Biochemist: The target is the transcriptional activator VanR from Vibrio anguillarum: MYKILRLIQENQQITSHDDLENVLNGLNNLIGHEFFLFGLSFQPTLKTSETLVTDNYPNSWRQQYDESGFMHIDPIVKYSITNFLPIRWDDAKRVNNDGRVIFEEARCNGLKAGFSIPIHGLRGEFGMISFATSDTKSYDLNQQSIHTSQLIVPLLAHNIGNITRYHKDAKPRAVLTAREVQCLAWAAEGKSAWEIATIINTSERTVKFHFSNACKKLGATNRYQAITKAILGGYINPYL

The starting design is a 63-residue minibinder: GERIYIYARDRETDDYYEAIIEKNRTVYRSSSGSSFFLPFLYARYKSGRVSPRYEVYIRRERR

The predicted pose of the binder on its target:
């Protein structure tokens, strides 16, 4: 436990690919695993998507995985989109026949046992961190390793902004005022401009002004698109 | 190390796909809302099986 806390303390800022690799290798060493994979998917814009993978998996396995299109049927990828709790590969492979094939092929490449932990960002980013080993002995390795590895998740999530930025020509994120955010949040709950005006003690004209400005800043043509972009961009979290 | 760039365009939809592949780092991008398709397309291009629907370009760069 305390060794993982030191690793976290010493790596608060992850501002390069090397920083990320160092953290993941450091955790591998602590849990006695040979292999790691960090995968993160996000949308830089409403129309574009991006997936980053940082791993030390064997090149032969990475090539086979890509060439076979396994990402589309991988039960770990599917699980990580909608789940937060760790999953052992032994449990994941029972989902369907495609999962069994993927894990059998991974085993042939030295990834004989492993587990994955979903990771989610504040702005709709999703992904996972996976750890694997060629040593298939005992549940004790897997259980303690899972508990130790879970402690890294807040550090990785905290650094998602840095991780998504350091490899690209990132454009600045739109900056919404507190009032623009407030108006969009109430609109996402179905409030009309005059209702919002009453709630925040202002005029309907002022609320419409905030919507107009938010639309311009988000590149939206109407409030519905502005709300969608604000949710996907992490500016608001609507109550449903 | 070697870095591989893959660029592809779907001639029917004008969607684009991009991959940057190097030893411990891979990036997939797309204009279609999903970046999962490009590894499959790259494999088919390498084998000479890419259909006329996709325009594919591959560059290699030494680092």

Where does it sit?

Structural biologist: Its third strand pairs with VanR's strand along Ser49, Thr51 and Val53, while its helix lies against VanR's Asp66, Glu67, Met71 and His72. Every structure and effect on binding here comes from computation, not experiment.

Biochemist: The first variant has arginine in place of Ile21, glycine in place of Ser32, alanine in place of Pro39 and glutamine in place of Ser47. Loop residue Ser32 grazes VanR's Lys47, helical Pro39 rests on its Asp66, and the others lack steady contacts. Is binding impaired?

Structural biologist: No, it's predicted to be slightly enhanced, so all four carry forward. Arg21, on the second strand, meets VanR's Arg62 and forms a salt bridge with Asp66. Gly32 makes a backbone hydrogen bond with VanR's Lys47, while Ala39 and Gln47 only brush the target. Charge pairing and a more flexible loop may help, but their contributions can't be separated.

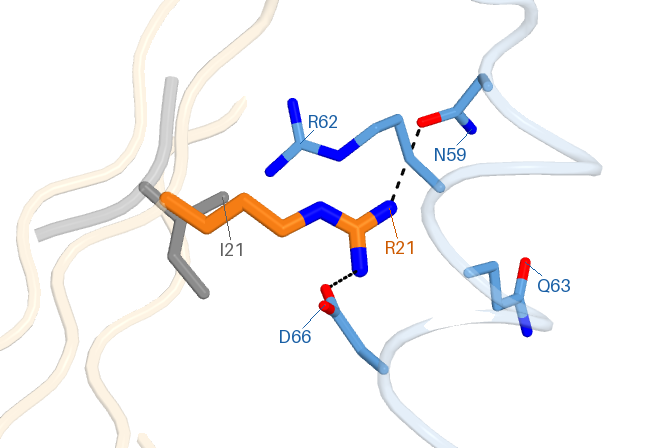
Arginine (orange) in place of Ile21 (gray), with VanR's Arg62, Gln63 and Asp66 in blue. The close-ups each come from a single predicted structure, whose polar contacts are dashed; only those that persist from model to model count as bonds in the text.

Biochemist: In the helix, Phe36 nestles against VanR's Thr51, Met71, Val77 and Phe126, and Tyr42 against its Asp66 and Glu67. Does tryptophan in place of Phe36, with asparagine in place of Tyr42, reduce binding?

Structural biologist: No, predicted binding holds, though neither is kept. Of those target partners, Trp36 retains only Met71, and Asn42 has none. New contacts from the binder's Asn24 and Arg25 may compensate.

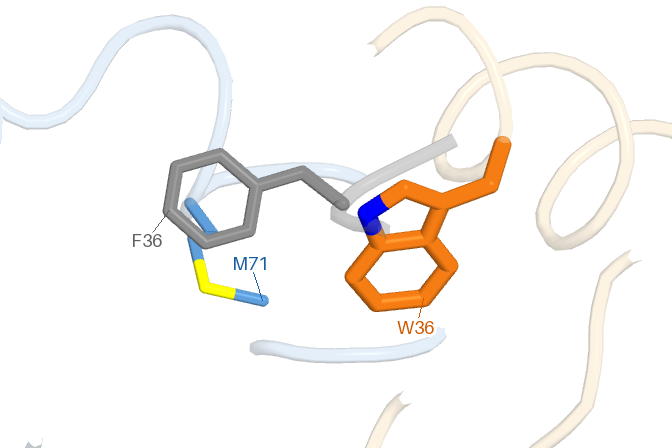
Tryptophan in place of Phe36 beside VanR's Met71, with the old binder overlaid on the new pose.

Biochemist: Val27, on the third strand, touches VanR's Leu52. Would leucine in its place improve, impair or maintain binding?

Structural biologist: It likely maintains it, and valine stays. Leu27 reaches VanR's Glu50 as well as Leu52, so the longer side chain seems to fit without adding much.

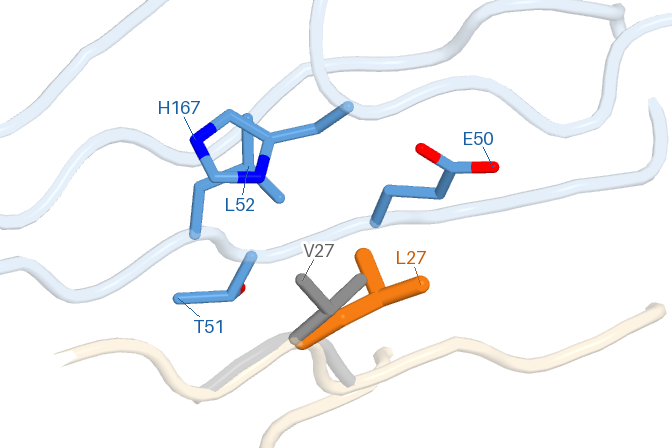
Leucine in place of Val27, with VanR's Glu50, Leu52 and His167.

Biochemist: Ser31 ends that strand, grazing VanR's Lys47 and Thr48. What is the impact of glutamate in its place?

Structural biologist: Computed binding strength is essentially unaffected, so the best design so far stands. Glu31 settles against VanR's Thr48, but gains and losses elsewhere may cancel out.

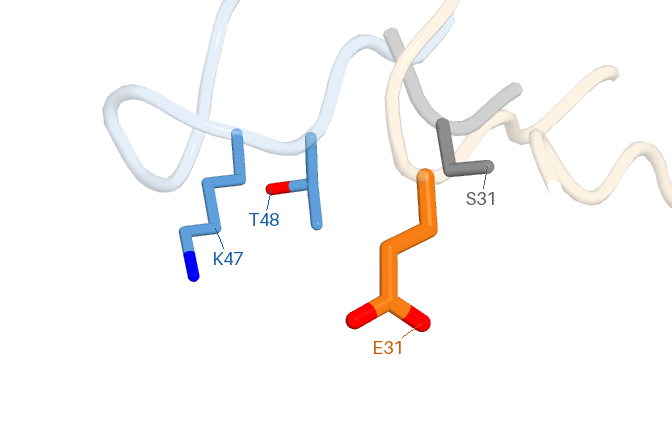
Glutamate in place of Ser31, with VanR's Lys47 and Thr48.

Biochemist: Ser30 hydrogen-bonds to VanR's Ser49 through both backbone and side chain. With alanine in its place, is affinity gained or lost?

Structural biologist: Neither; modelled affinity is conserved, and serine stays. Ala30 keeps the backbone bond, which suggests the hydroxyl is dispensable.

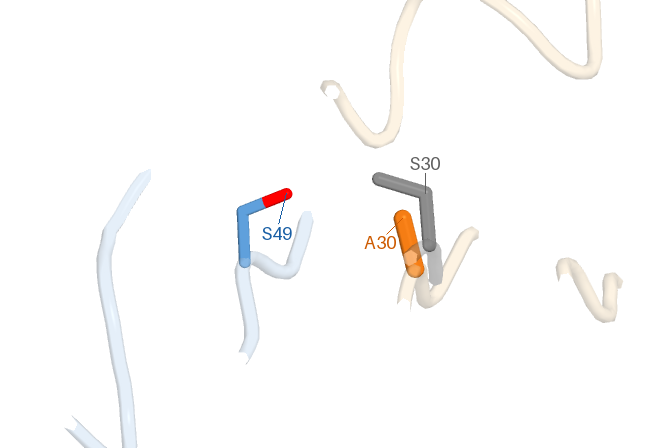
Alanine in place of Ser30, with VanR's Ser49.

Biochemist: Take lysine in place of Arg11, glutamate in place of Tyr16, proline in place of Lys23 and isoleucine in place of Val27. Arg11 has no steady partner, Tyr16 and Lys23 skim VanR's Thr48 and Asp55 respectively, and Val27 meets its Leu52. Is binding impaired?

Structural biologist: Yes, it's predicted to be, and the variant is dropped. It can't be placed reliably on VanR, so its contacts are unknown. Proline might strain the loop before the pairing strand, or isoleucine disturb the strand itself, but this variant can't assign blame.

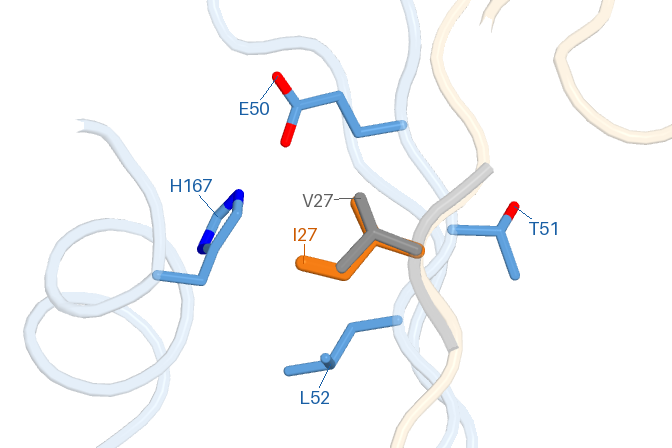
Isoleucine in place of Val27, with VanR's Glu50, Leu52 and His167.

Biochemist: Thr26 pairs with the backbone of VanR's Val53 and hydrogen-bonds to its Arg62, while Ser30 bonds to its Ser49. Does phenylalanine in place of Thr26, with histidine in place of Ser30, reduce binding?

Structural biologist: Yes, predicted binding falls sharply, and both are discarded. No dependable arrangement of the complex emerges. Bulky rings may obstruct strand pairing, though either substitution could be responsible.

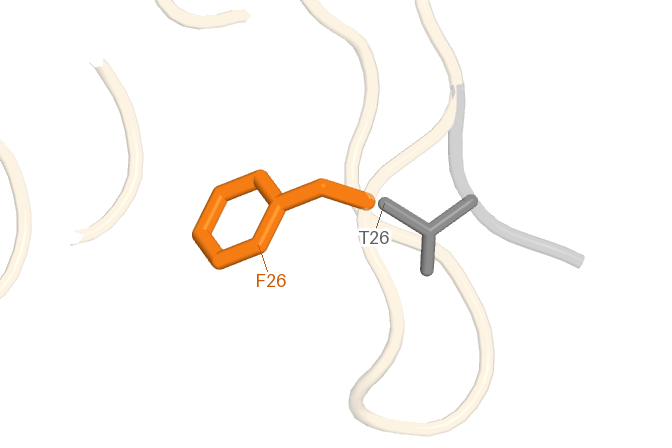
Phenylalanine in place of Thr26, with the old binder overlaid on the new pose.

Biochemist: Arg21 lies against VanR's Arg62 and pairs with its Asp66. What would you estimate for asparagine in its place?

Structural biologist: It likely impairs binding, so arginine stays. The binder's position becomes uncertain. Asparagine is short and neutral, so losing the salt bridge is a plausible cause.

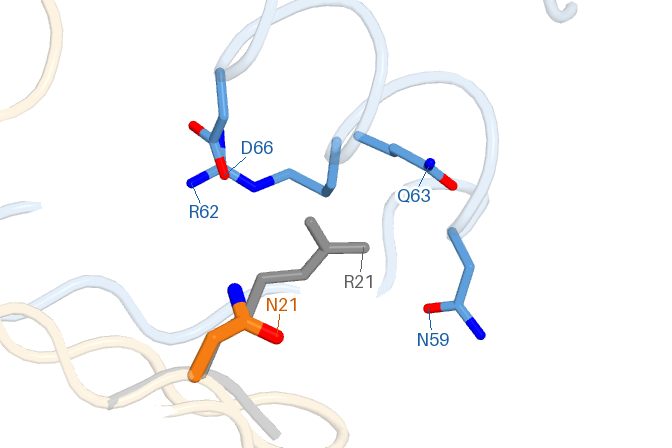
Asparagine in place of Arg21, with VanR's Arg62, Gln63 and Asp66.

Biochemist: Ala43, in the helix, touches VanR's Ser68. How does asparagine in its place affect binding strength?

Structural biologist: Computed strength decreases, and alanine is retained. Asn43 lies against VanR's Glu67 instead, while VanR's Asp66 loses its salt bridge to the binder's Arg21 and its packing with Tyr42. The larger polar side chain may nudge the helix out of position.

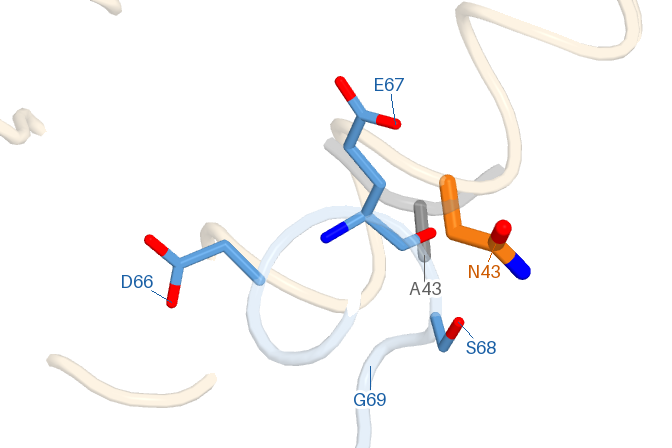
Asparagine in place of Ala43, with VanR's Asp66, Glu67 and Ser68.

Biochemist: Glu18, on the second strand, has no lasting target contact. Does a variant with isoleucine in its place gain or lose affinity?

Structural biologist: It's expected to lose a great deal, and is set aside. There is no trustworthy model of the complex, and the contacts don't explain the loss. Glutamate may support the binder's own fold.

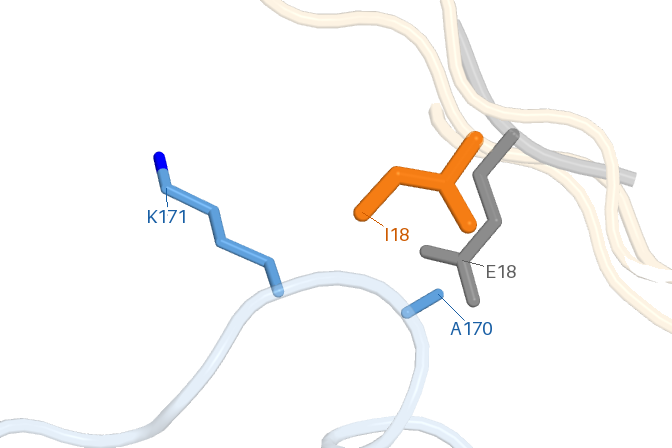
Isoleucine in place of Glu18, with VanR's Ala170 and Lys171 and the old binder overlaid on the new pose.

Biochemist: Loop residue Asn24 touches VanR's Glu21 and bonds to its Asp55 through backbone and side chain; helical Phe40 has no steady partner. Is binding impaired by glycine in place of Asn24 and glutamate in place of Phe40?

Structural biologist: Not at all; predicted binding is enhanced, making this the best design so far. Gly24 keeps the backbone bond, and Glu40 brushes VanR's His72. The binder's Ser35 and Gln47 gain hydrogen bonds to VanR's Ser49 and the Glu67 backbone, respectively. Glycine may ease the turn, and glutamate may suit the nearby histidine, but neither can be credited alone.

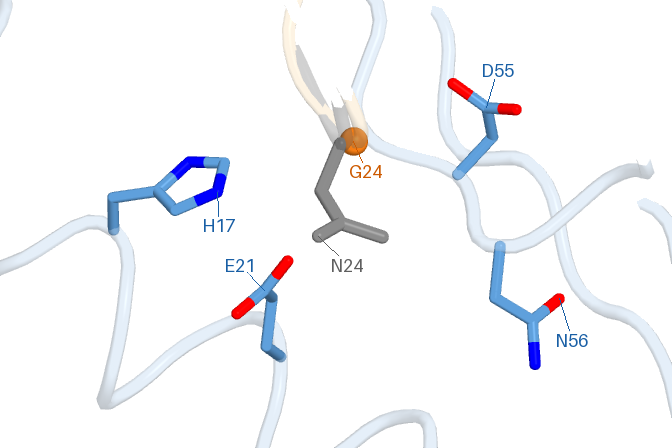
Glycine in place of Asn24, with VanR's His17, Glu21 and Asp55.

Biochemist: In this design, Ser31 still grazes VanR's Lys47 and Thr48. Does glutamate in its place reduce binding here?

Structural biologist: No, it increases modelled binding and is kept. Glu31 again rests against VanR's Thr48, now with no contacts lost elsewhere. That may be why a previously neutral substitution helps in this background.

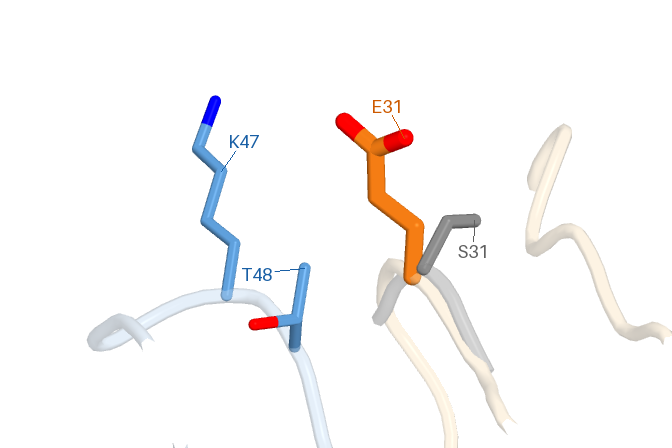
Glutamate in place of Ser31, with VanR's Lys47 and Thr48.

Biochemist: Val27 still meets VanR's Leu52. Would isoleucine in its place, on its own, improve, impair or maintain binding?

Structural biologist: It likely impairs it severely, so valine remains. No reliable placement shows why. Since leucine is tolerated in an earlier design, size alone seems insufficient; perhaps extra bulk fits poorly on a side chain that branches next to the backbone.

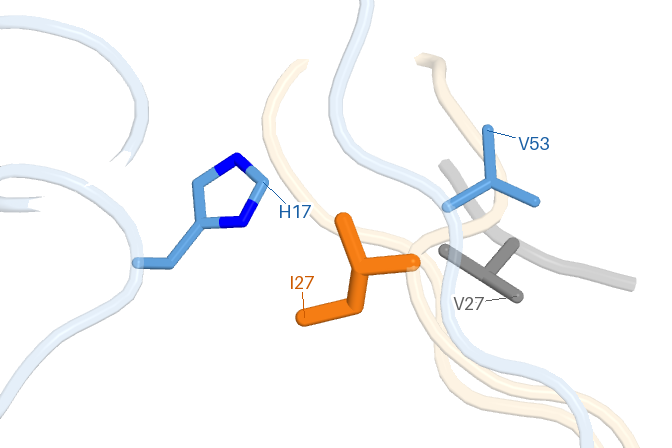
Isoleucine in place of Val27, with VanR's His17 and Val53 and the old binder overlaid on the new pose.

Biochemist: Ile6, on the first strand, makes no steady contact with VanR. With phenylalanine in its place, is affinity gained or lost?

Structural biologist: The variant gains predicted affinity and is kept. Phe6 has no steady target contact either, and the binder's Phe36 loses its packing with VanR's Thr51, so the contacts don't account for the gain. Better packing within the binder is one possibility.

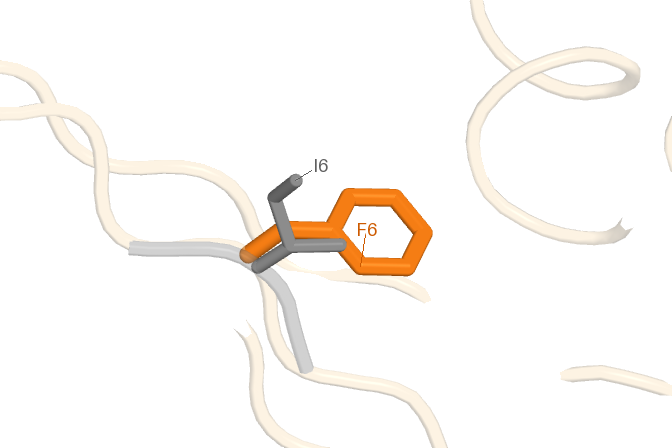
Phenylalanine in place of the binder's Ile6.

Biochemist: Which design is best overall?

Structural biologist: That one, with a confidently modelled interface and far better predicted binding than the start. It carries Phe6, Arg21, Gly24, Glu31, Gly32, Ala39, Glu40 and Gln47: GERIYFYARDRETDDYYEAIREKGRTVYRSEGGSSFFLAELYARYKQGRVSPRYEVYIRRERR

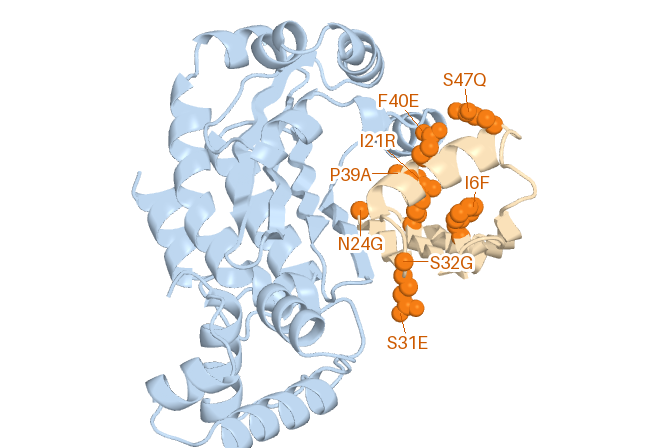
The final complex, with VanR pale blue, the binder pale orange and side chains that differ from the start as orange spheres.

Biochemist: So what does VanR want from a binder?

Structural biologist: The predictions favor backbone pairing from binder positions 24, 26, 28, 30 and 32 to VanR's Asp55, Val53, Thr51, Ser49 and Lys47. Along that stretch, Val27 covers VanR's Leu52, Tyr28 bonds to its Asp66, and Glu31 meets its Thr48. From the helix, aromatic Phe36 sits against VanR's hydrophobic Met71, Val77 and Phe126. Positive side chains at 21, 29 and 46 pair with VanR's Asp66, Glu50 and Glu67, though only Arg21 is examined by substitution.

They also favor a small alanine at 43 and, away from the interface, Phe6 and Glu18. They argue against asparagine at 21 or 43, isoleucine at 18 or 27, and bulky rings at 26 and 30 together.